Biochemist: The surface this minibinder covers is a patch of helices and adjoining loops on Lrs14, an HTH-type transcriptional regulator from Sulfuracidifex.

The target sequence is: MNSQIEILDTARESIKCCYKISDTDFDCLVLLAKLGRPTSSEEMASVMNLSKTTVENSLKKLLDLDLIARQKSNDESRRIGRPKFIYTVSDELLNKIKEDLNRCAETIKNSISASS

The starting binder, 93 residues long, is: MAIKKKSTKEAMKELAEKFQKMAEEEGNEALKWLVEIFNSGEVSLEEFLTILEIAIRGAKKRGQEEEYKILAEIYEEFKKLSEEEEEEEEEEQ

Predicted structure:
């Protein structure tokens, strides 16, 4: 099934607001979704014209939100310092975003009503 | 009449080859990856344009003026070809 995530194309500001993430964080999510394959932070940083550290900080936020997943690569190319991770979007990304945005909207709506 | 296959697909391949050469001559890692992404055939033109927008934002944030200009040129050329294909399909009606 071809999973095009249209909500990423149309709801950028709402997603950023509800998840409390930056433009860079959102762009990492979009890039992974559009590529549709396991991708390393090194490739992402190169494509995005950002430092590897910046991209990895964004990926950590997306992991904490359960919007993406990672695997440790068993490729023993002997990268000094740290293991190589590959990243994918979560299997149910569209459903998760819809549920989270709905919950966020209800929270906002309830706050307005409670303050009257 | 309908020439969309020759005016769009082949023009896009030639454009990708042109920018692959630019990436190699300038050591431009981002452009090299972008060409590989396009040539993979696994992303649509619309998705590729979105990826280019992401790359452009990064170059802008880092103040990389030369990178920004190269990416913006690539974006406009692919966008122009995408619009020409859409216009050709509408004229056939």
């Amino acid at each position: 099934m071809n999973s095009q995530i249209e909500i990423l194309d149309t709801a950028r500001e709402s997603i950023k607001c509800c998840y409390k993430i930056s433009d860079t964080d959102f762009d990492c999510l979009v890039l992974l979704a559009k590529l549709g394959r396991p991708t390393s932070s090194e490739e992402m940083a190169s494509v995005m014209n950002l430092s590897k550290t910046t991209v990895e900080n964004s990926l950590k936020k997306l992991l904490d939100l359960d919007l993406i997943a990672r695997q440790k690569s068993n490729d023993e190319s002997r990268r000094i310092g740290r293991p190589k991770f590959i990243y994918t979007v979560s299997d149910e990304l569209l459903n998760k975003i819809k549920e989270d945005l709905n919950r966020c909207a209800e929270t906002i709506k309830n706050s307005i009503s409670a303050s009257s | 009449m309908a020439i969309k296959k020759k005016s769009t697909k082949e023009a896009m391949k030639e454009l990708a080859e042109k920018f692959q050469k630019m990436a190699e001559e300038e050591g431009n890692e981002a452009l090299k990856w972008l060409v590989e992404i396009f040539n993979s055939g696994e992303v649509s033109l619309e998705e590729f344009l979105t990826i280019l927008e992401i790359a452009i934002r990064g170059a802008k944030k880092r103040g990389q003026e030369e990178e920004y200009k190269i990416l913006a040129e690539i974006y406009e050329e692919f966008k122009k070809l995408s619009e020409e294909e859409e216009e050709e399909e509408e004229e056939e009606q």

How do they meet?

Structural biologist: None of these binders has been made or assayed, so every structure and outcome is a prediction. On binder helix 3, I54 nestles against the target's D27, V30, L31 and M48, while E47, T50 and I51 gather around target K34. Binder helix 2 lays W33 across the target's E43, S46 and V47, and I37 against its L35. Binder helices 3 and 4 both reach N49, in a target loop.

Biochemist: What happens with W33M+T50K+I54A?

Structural biologist: This mutant scores far below the start, with no reliable placement on the target. Alanine would leave the largely hydrophobic site of binder I54 underfilled, methionine gives up the broad ring of binder W33, and the new lysine would sit by the target's positive K34. Any of these could contribute.

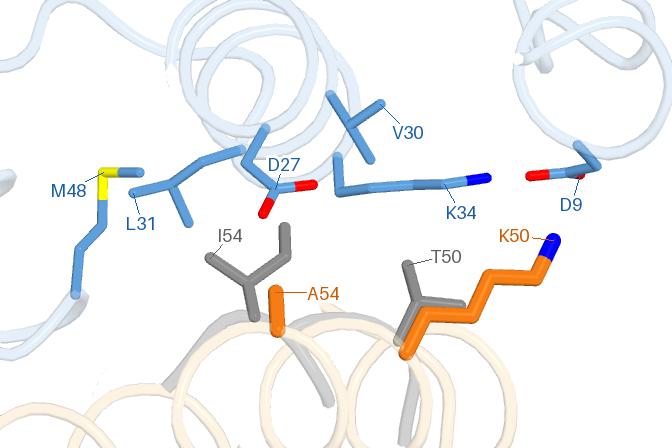
Binder edits I54A and T50K are overlaid on the earlier pose near target V30, L31, K34 and M48, with old side chains gray, new ones orange and target residues blue. Throughout, dashed lines are the polar contacts of just the one model drawn; the text counts only contacts that most of the models share.

Biochemist: And L34A+R57Y+A59L?

Structural biologist: It also scores far below the start, and its position is uncertain. Tyrosine cannot keep the salt bridge from binder R57 to target D27. Binder L34 only grazes target V47, so shortening it might matter more to the binder's own packing.

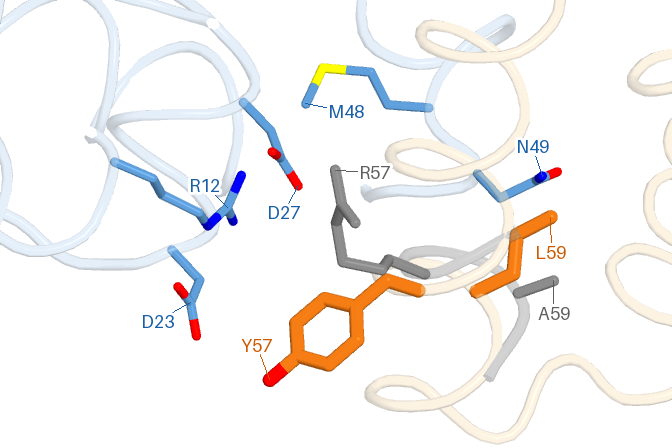
R57Y and A59L are laid onto the earlier pose beside target R12, D27 and N49.

Biochemist: How does E42I+E47K+A59F fare?

Structural biologist: It scores below the start. The new lysine still lies against target K34 and also reaches I5, while phenylalanine rests on target N49. Despite gains elsewhere, hydrogen bonds from the binder's A55 backbone to target N49 and from binder K61 to target T24 disappear, which may outweigh them.

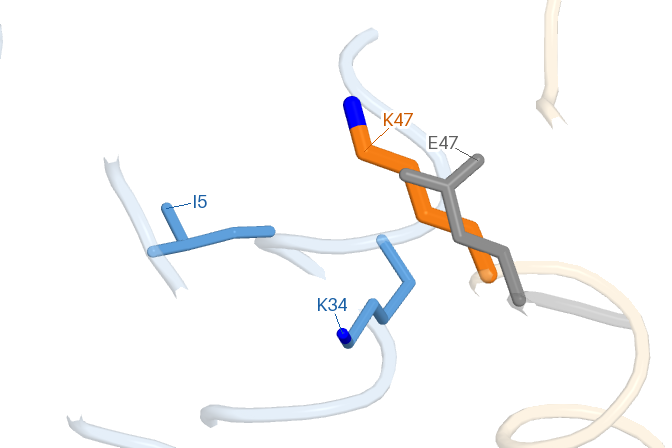
E47K is shown with target I5 and K34.

Biochemist: What about A55M+R57E+A59S?

Structural biologist: That mutant scores far below the start and has no trustworthy pose. Glutamate would face the target's negative D27, turning attraction into repulsion. Methionine may also crowd the spot where binder A55 brings its backbone up to target N49.

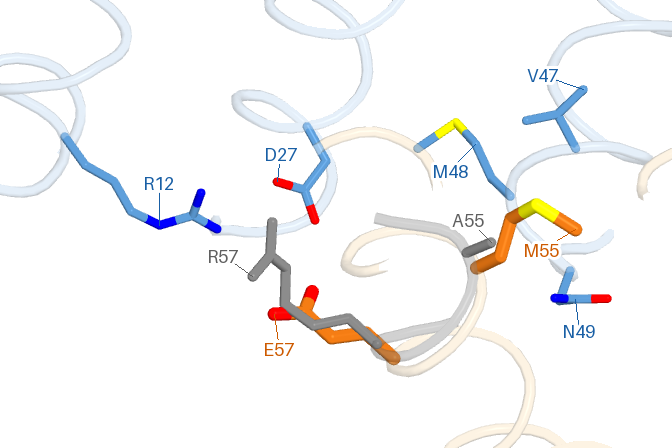
A55M and R57E are superimposed on the earlier pose near target D27, V47 and N49.

Biochemist: What does A30T+A59I+L71Y do?

Structural biologist: It scores about level with the start, which stays the best design so far. Threonine, on binder helix 2, turns a glancing contact into hydrogen bonds with the target's S46 backbone and N49. The other edits leave their contacts with target N49 much as before. The added bonds bring no evident net benefit.

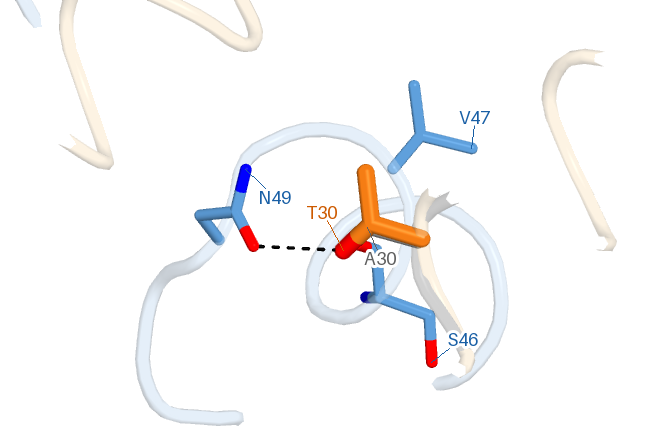
A30T appears beside target S46, V47 and N49.

Biochemist: And M1E+A30S+A55S?

Structural biologist: This one scores above the start and becomes the best design so far, with all three edits carried forward. Binder S30 hydrogen-bonds to the target's S46 backbone and N49. Binder S55 keeps its backbone bond to target N49 and adds bonds to that residue and the V47 backbone. Binder position 1 has no lasting contact. Serine plausibly suits this snug site by adding a hydroxyl with little bulk, though no edit is isolated.

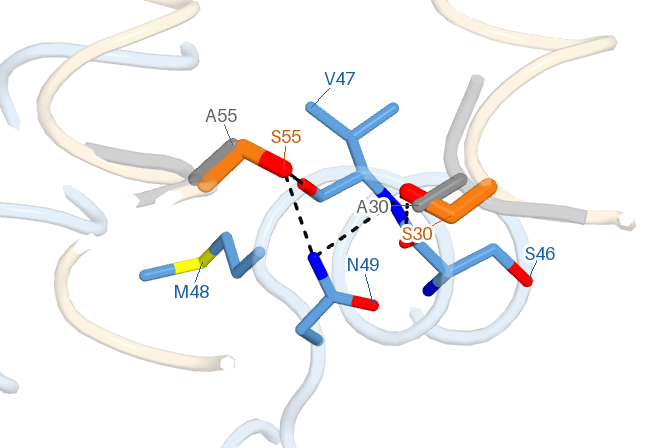
A55S and A30S are drawn with target S46, V47, M48 and N49.

Biochemist: From there, what comes of I37L+V43H+S55I?

Structural biologist: It scores far below the best design so far, without a dependable pose. Isoleucine removes the hydroxyl of binder S55 and adds a branched group near target V47 and N49. The other edits could disturb packing around target L35, which binder I37 contacts and V43 brushes from a loop.

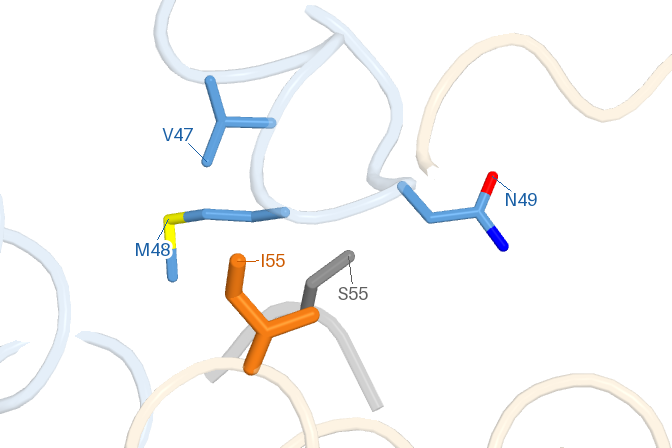
S55I is shown near target V47, M48 and N49.

Biochemist: How about E29K+W33H+I37R?

Structural biologist: Again the mutant scores far below, and its placement is unresolved. Arginine brings charge to where binder I37 meets the target's hydrophobic L35, a plausible cost. Histidine also shrinks the ring over target V47, and lysine reverses a charge near target S46, so the cause stays open.

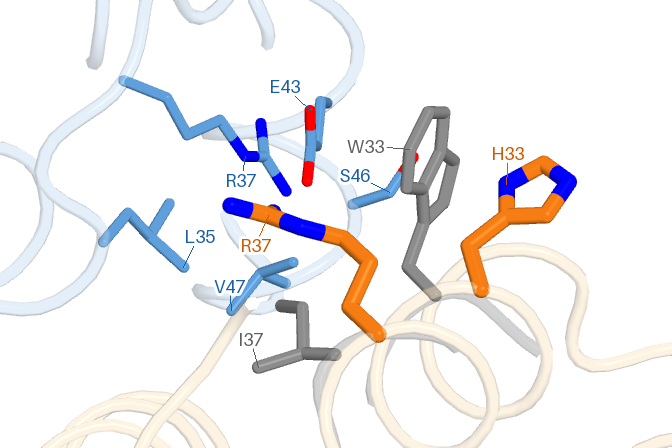
I37R and W33H are overlaid on the earlier pose with target L35, R37, E43 and V47.

Biochemist: And E29D+S30G+A59L?

Structural biologist: It scores about the same as the best design so far and is not kept. Aspartate still skims target S46, and leucine rests on target N49. Glycine loses the hydrogen bonds of binder S30, suggesting they are dispensable, at least in this combination.

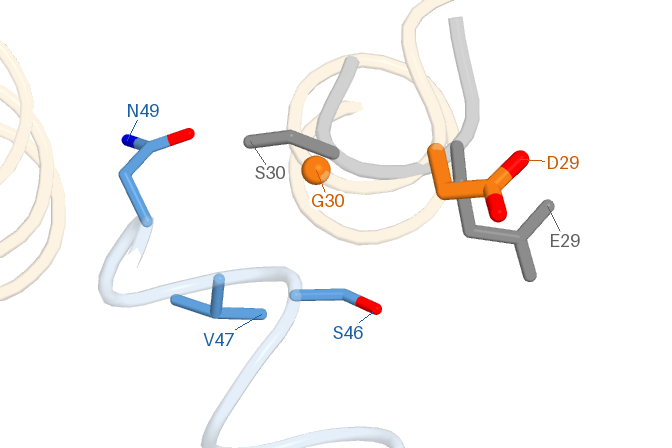
S30G and E29D appear with target S46, V47 and N49.

Biochemist: What is the result for L34R+V43W+S55W?

Structural biologist: It scores far below the best design so far, and no convincing complex emerges. Tryptophan probably cannot fit where binder S55 bonds to the target's V47 backbone and N49. Binder L34 and V43 have only faint target contacts, but charge or bulk there could upset the fold.

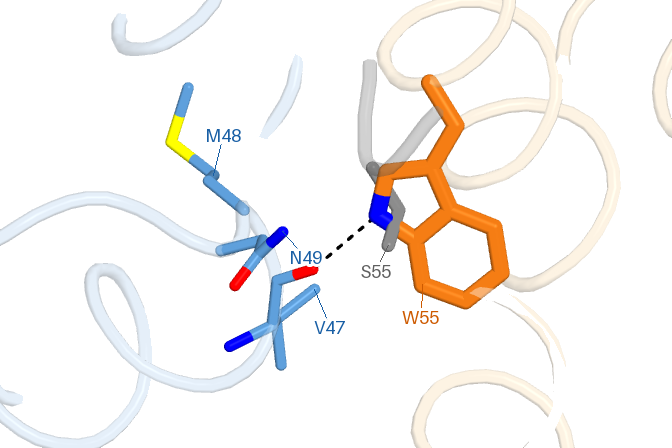
S55W is drawn beside target V47, M48 and N49.

Biochemist: What about M22K+E67L+E89V?

Structural biologist: This mutant scores above the best design so far and replaces it, so all three edits stay. The contacts don't explain why. Binder positions 22 and 89 have no consistent target contact, leucine on helix 4 touches target N49 less than glutamate does, and binder E42 loses a salt bridge to target R37.

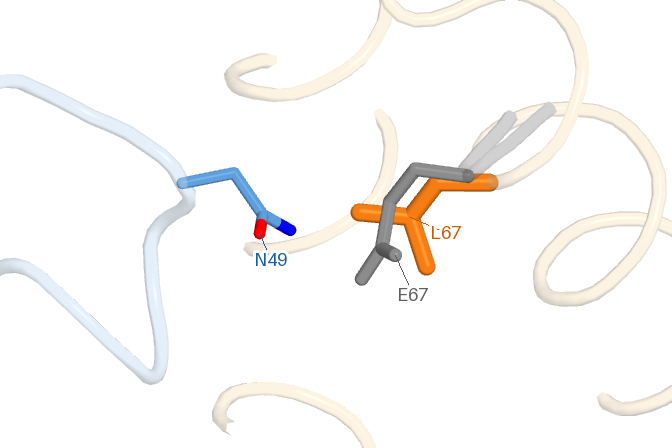
E67L is shown with target N49.

Biochemist: On that background, how does W33Y+I37R+E47A do?

Structural biologist: It scores far below. Tyrosine keeps contact with target V47 but loses E43, while alanine still meets target K34. The new arginine leaves target L35 and lies against the target's own R37, where repulsion is likely. Binder S30 and S55 also lose side-chain hydrogen bonds to target N49, so the disturbance seems to spread.

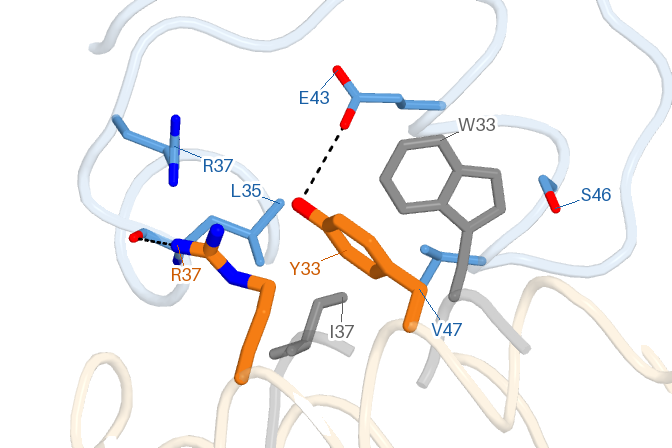
W33Y and I37R appear among target L35, R37, E43 and V47.

Biochemist: And A11K+W33H+T50S?

Structural biologist: It scores on a par with the best design so far, which stands. Histidine trades tryptophan's packing against target E43 and V47 for a hydrogen bond and packing with S46. Serine still meets target K34, and the lysine has no steady partner. Binder I37 now reaches target V47 and binder E42 regains its salt bridge, perhaps compensating for the smaller ring.

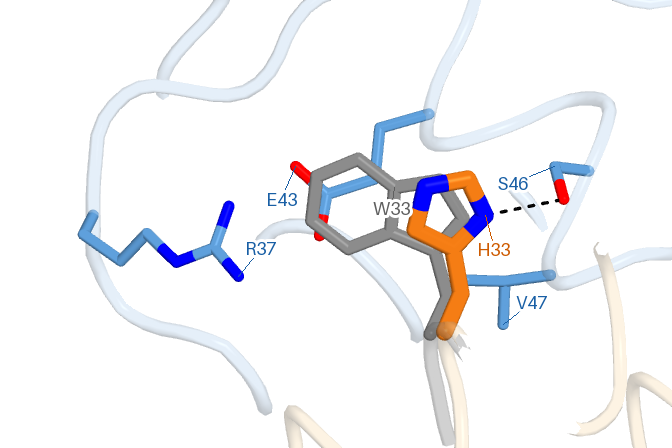
W33H is drawn with target R37, E43, S46 and V47.

Biochemist: What does K61G+R62Q+Q64N change?

Structural biologist: It scores about the same, so nothing is carried forward. At the end of binder helix 3, glycine gives up the hydrogen bond to target T24, while glutamine gains one to the target's N49 backbone. Asparagine, in the following loop, loses only a faint contact. The gains and losses may cancel, or each may matter little.

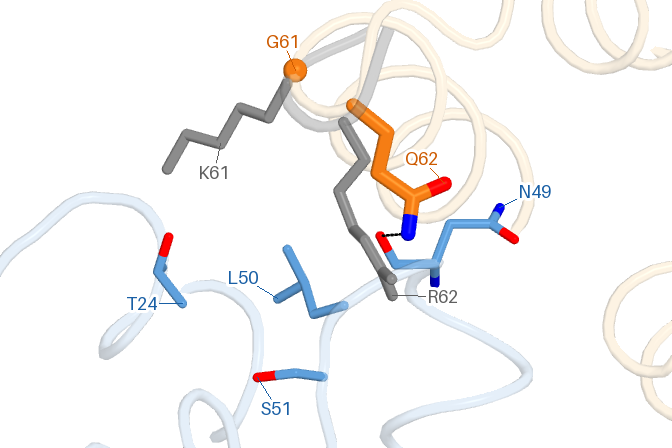
R62Q and K61G are shown near target T24, N49, L50 and S51.

Biochemist: How does S30G+E46A+L67K compare?

Structural biologist: It scores below the best design so far. Glycine loses serine's side-chain bonds, leaving a backbone bond to target S46. Binder position 46 has no regular contact, and position 67 still just brushes target N49. Since S30G is tolerated in the earlier mutant, the cost may come from the other edits or the combination.

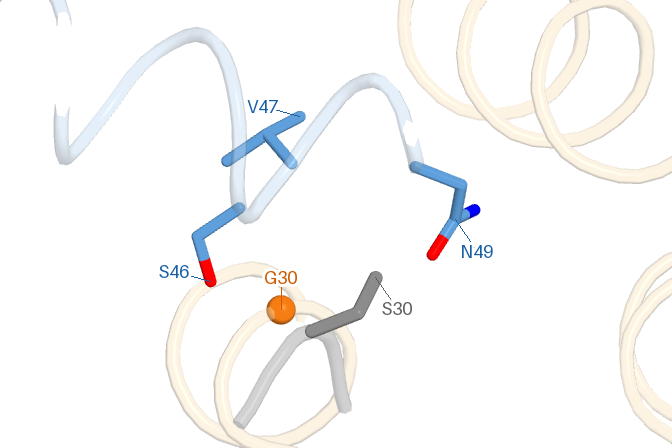
S30G appears beside target S46, V47 and N49.

Biochemist: And M12A+W33H+R62Q?

Structural biologist: This mutant scores roughly level and is not adopted. Histidine again hydrogen-bonds to target S46, and binder E42 again pairs with target R37. Glutamine only grazes the target loop this time, and binder position 12 has no stable contact. Histidine looks like a workable substitute at binder position 33.

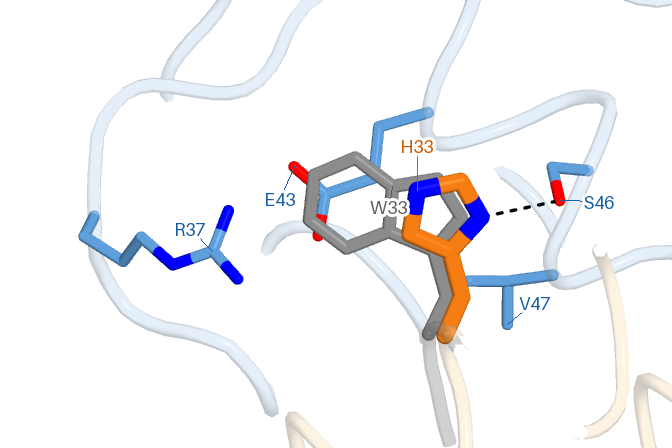
W33H is pictured near target R37, E43, S46 and V47.

Biochemist: What happens with L34E+I54K+R57H?

Structural biologist: It scores far below the best design so far, with no credible pose. Lysine would push a charge toward the target's V30, L31 and M48, and the shorter, mostly neutral histidine is unlikely to keep the salt bridge to target D27. Glutamate also puts charge in place of the binder's hydrophobic L34.

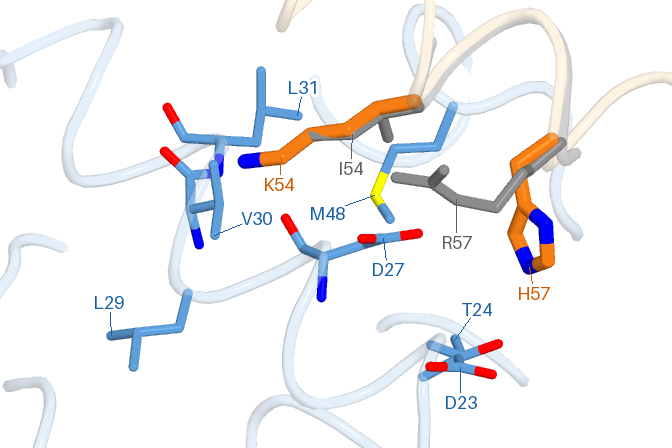
I54K and R57H are laid onto the earlier pose near target D27, V30, L31 and M48.

Biochemist: Which design comes out best overall?

Structural biologist: The one carrying M1E+M22K+A30S+A55S+E67L+E89V. It scores far above the start, and its interface is predicted with confidence.

Its sequence is: EAIKKKSTKEAMKELAEKFQKKAEEEGNESLKWLVEIFNSGEVSLEEFLTILEISIRGAKKRGQEELYKILAEIYEEFKKLSEEEEEEVEEEQ

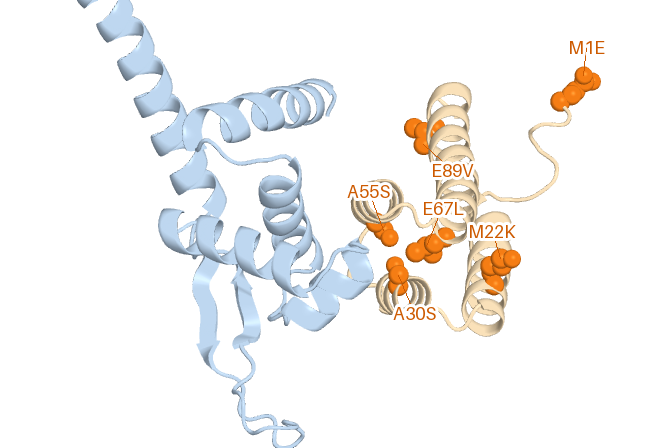
The whole final complex is shown with the target pale blue, the binder pale orange and side chains that differ from the start as orange spheres.

Biochemist: So what does this target want from a binder?

Structural biologist: The edits come in groups, so lessons about single positions are inferences. The predictions favor a hydrophobic center, with binder I54 against target V30, L31 and M48, binder I51 against target L31 and K34, and binder I37 against target L35. Beside it, they favor arginine at binder position 57 to pair with target D27, and a small hydrogen-bonding serine at 55 for the target's V47 backbone and N49. Serine also suits binder position 30, though the evidence is weaker. Position 33 accepts tryptophan or histidine, and 59 tolerates leucine or isoleucine.

The changes to avoid are those that recur in the poorest mutants: bulk at binder position 55, shrinking or charging 54, arginine at 37 beside the target's R37, and replacing binder R57 or L34. Extra hydrogen bonds alone do not guarantee better predicted binding.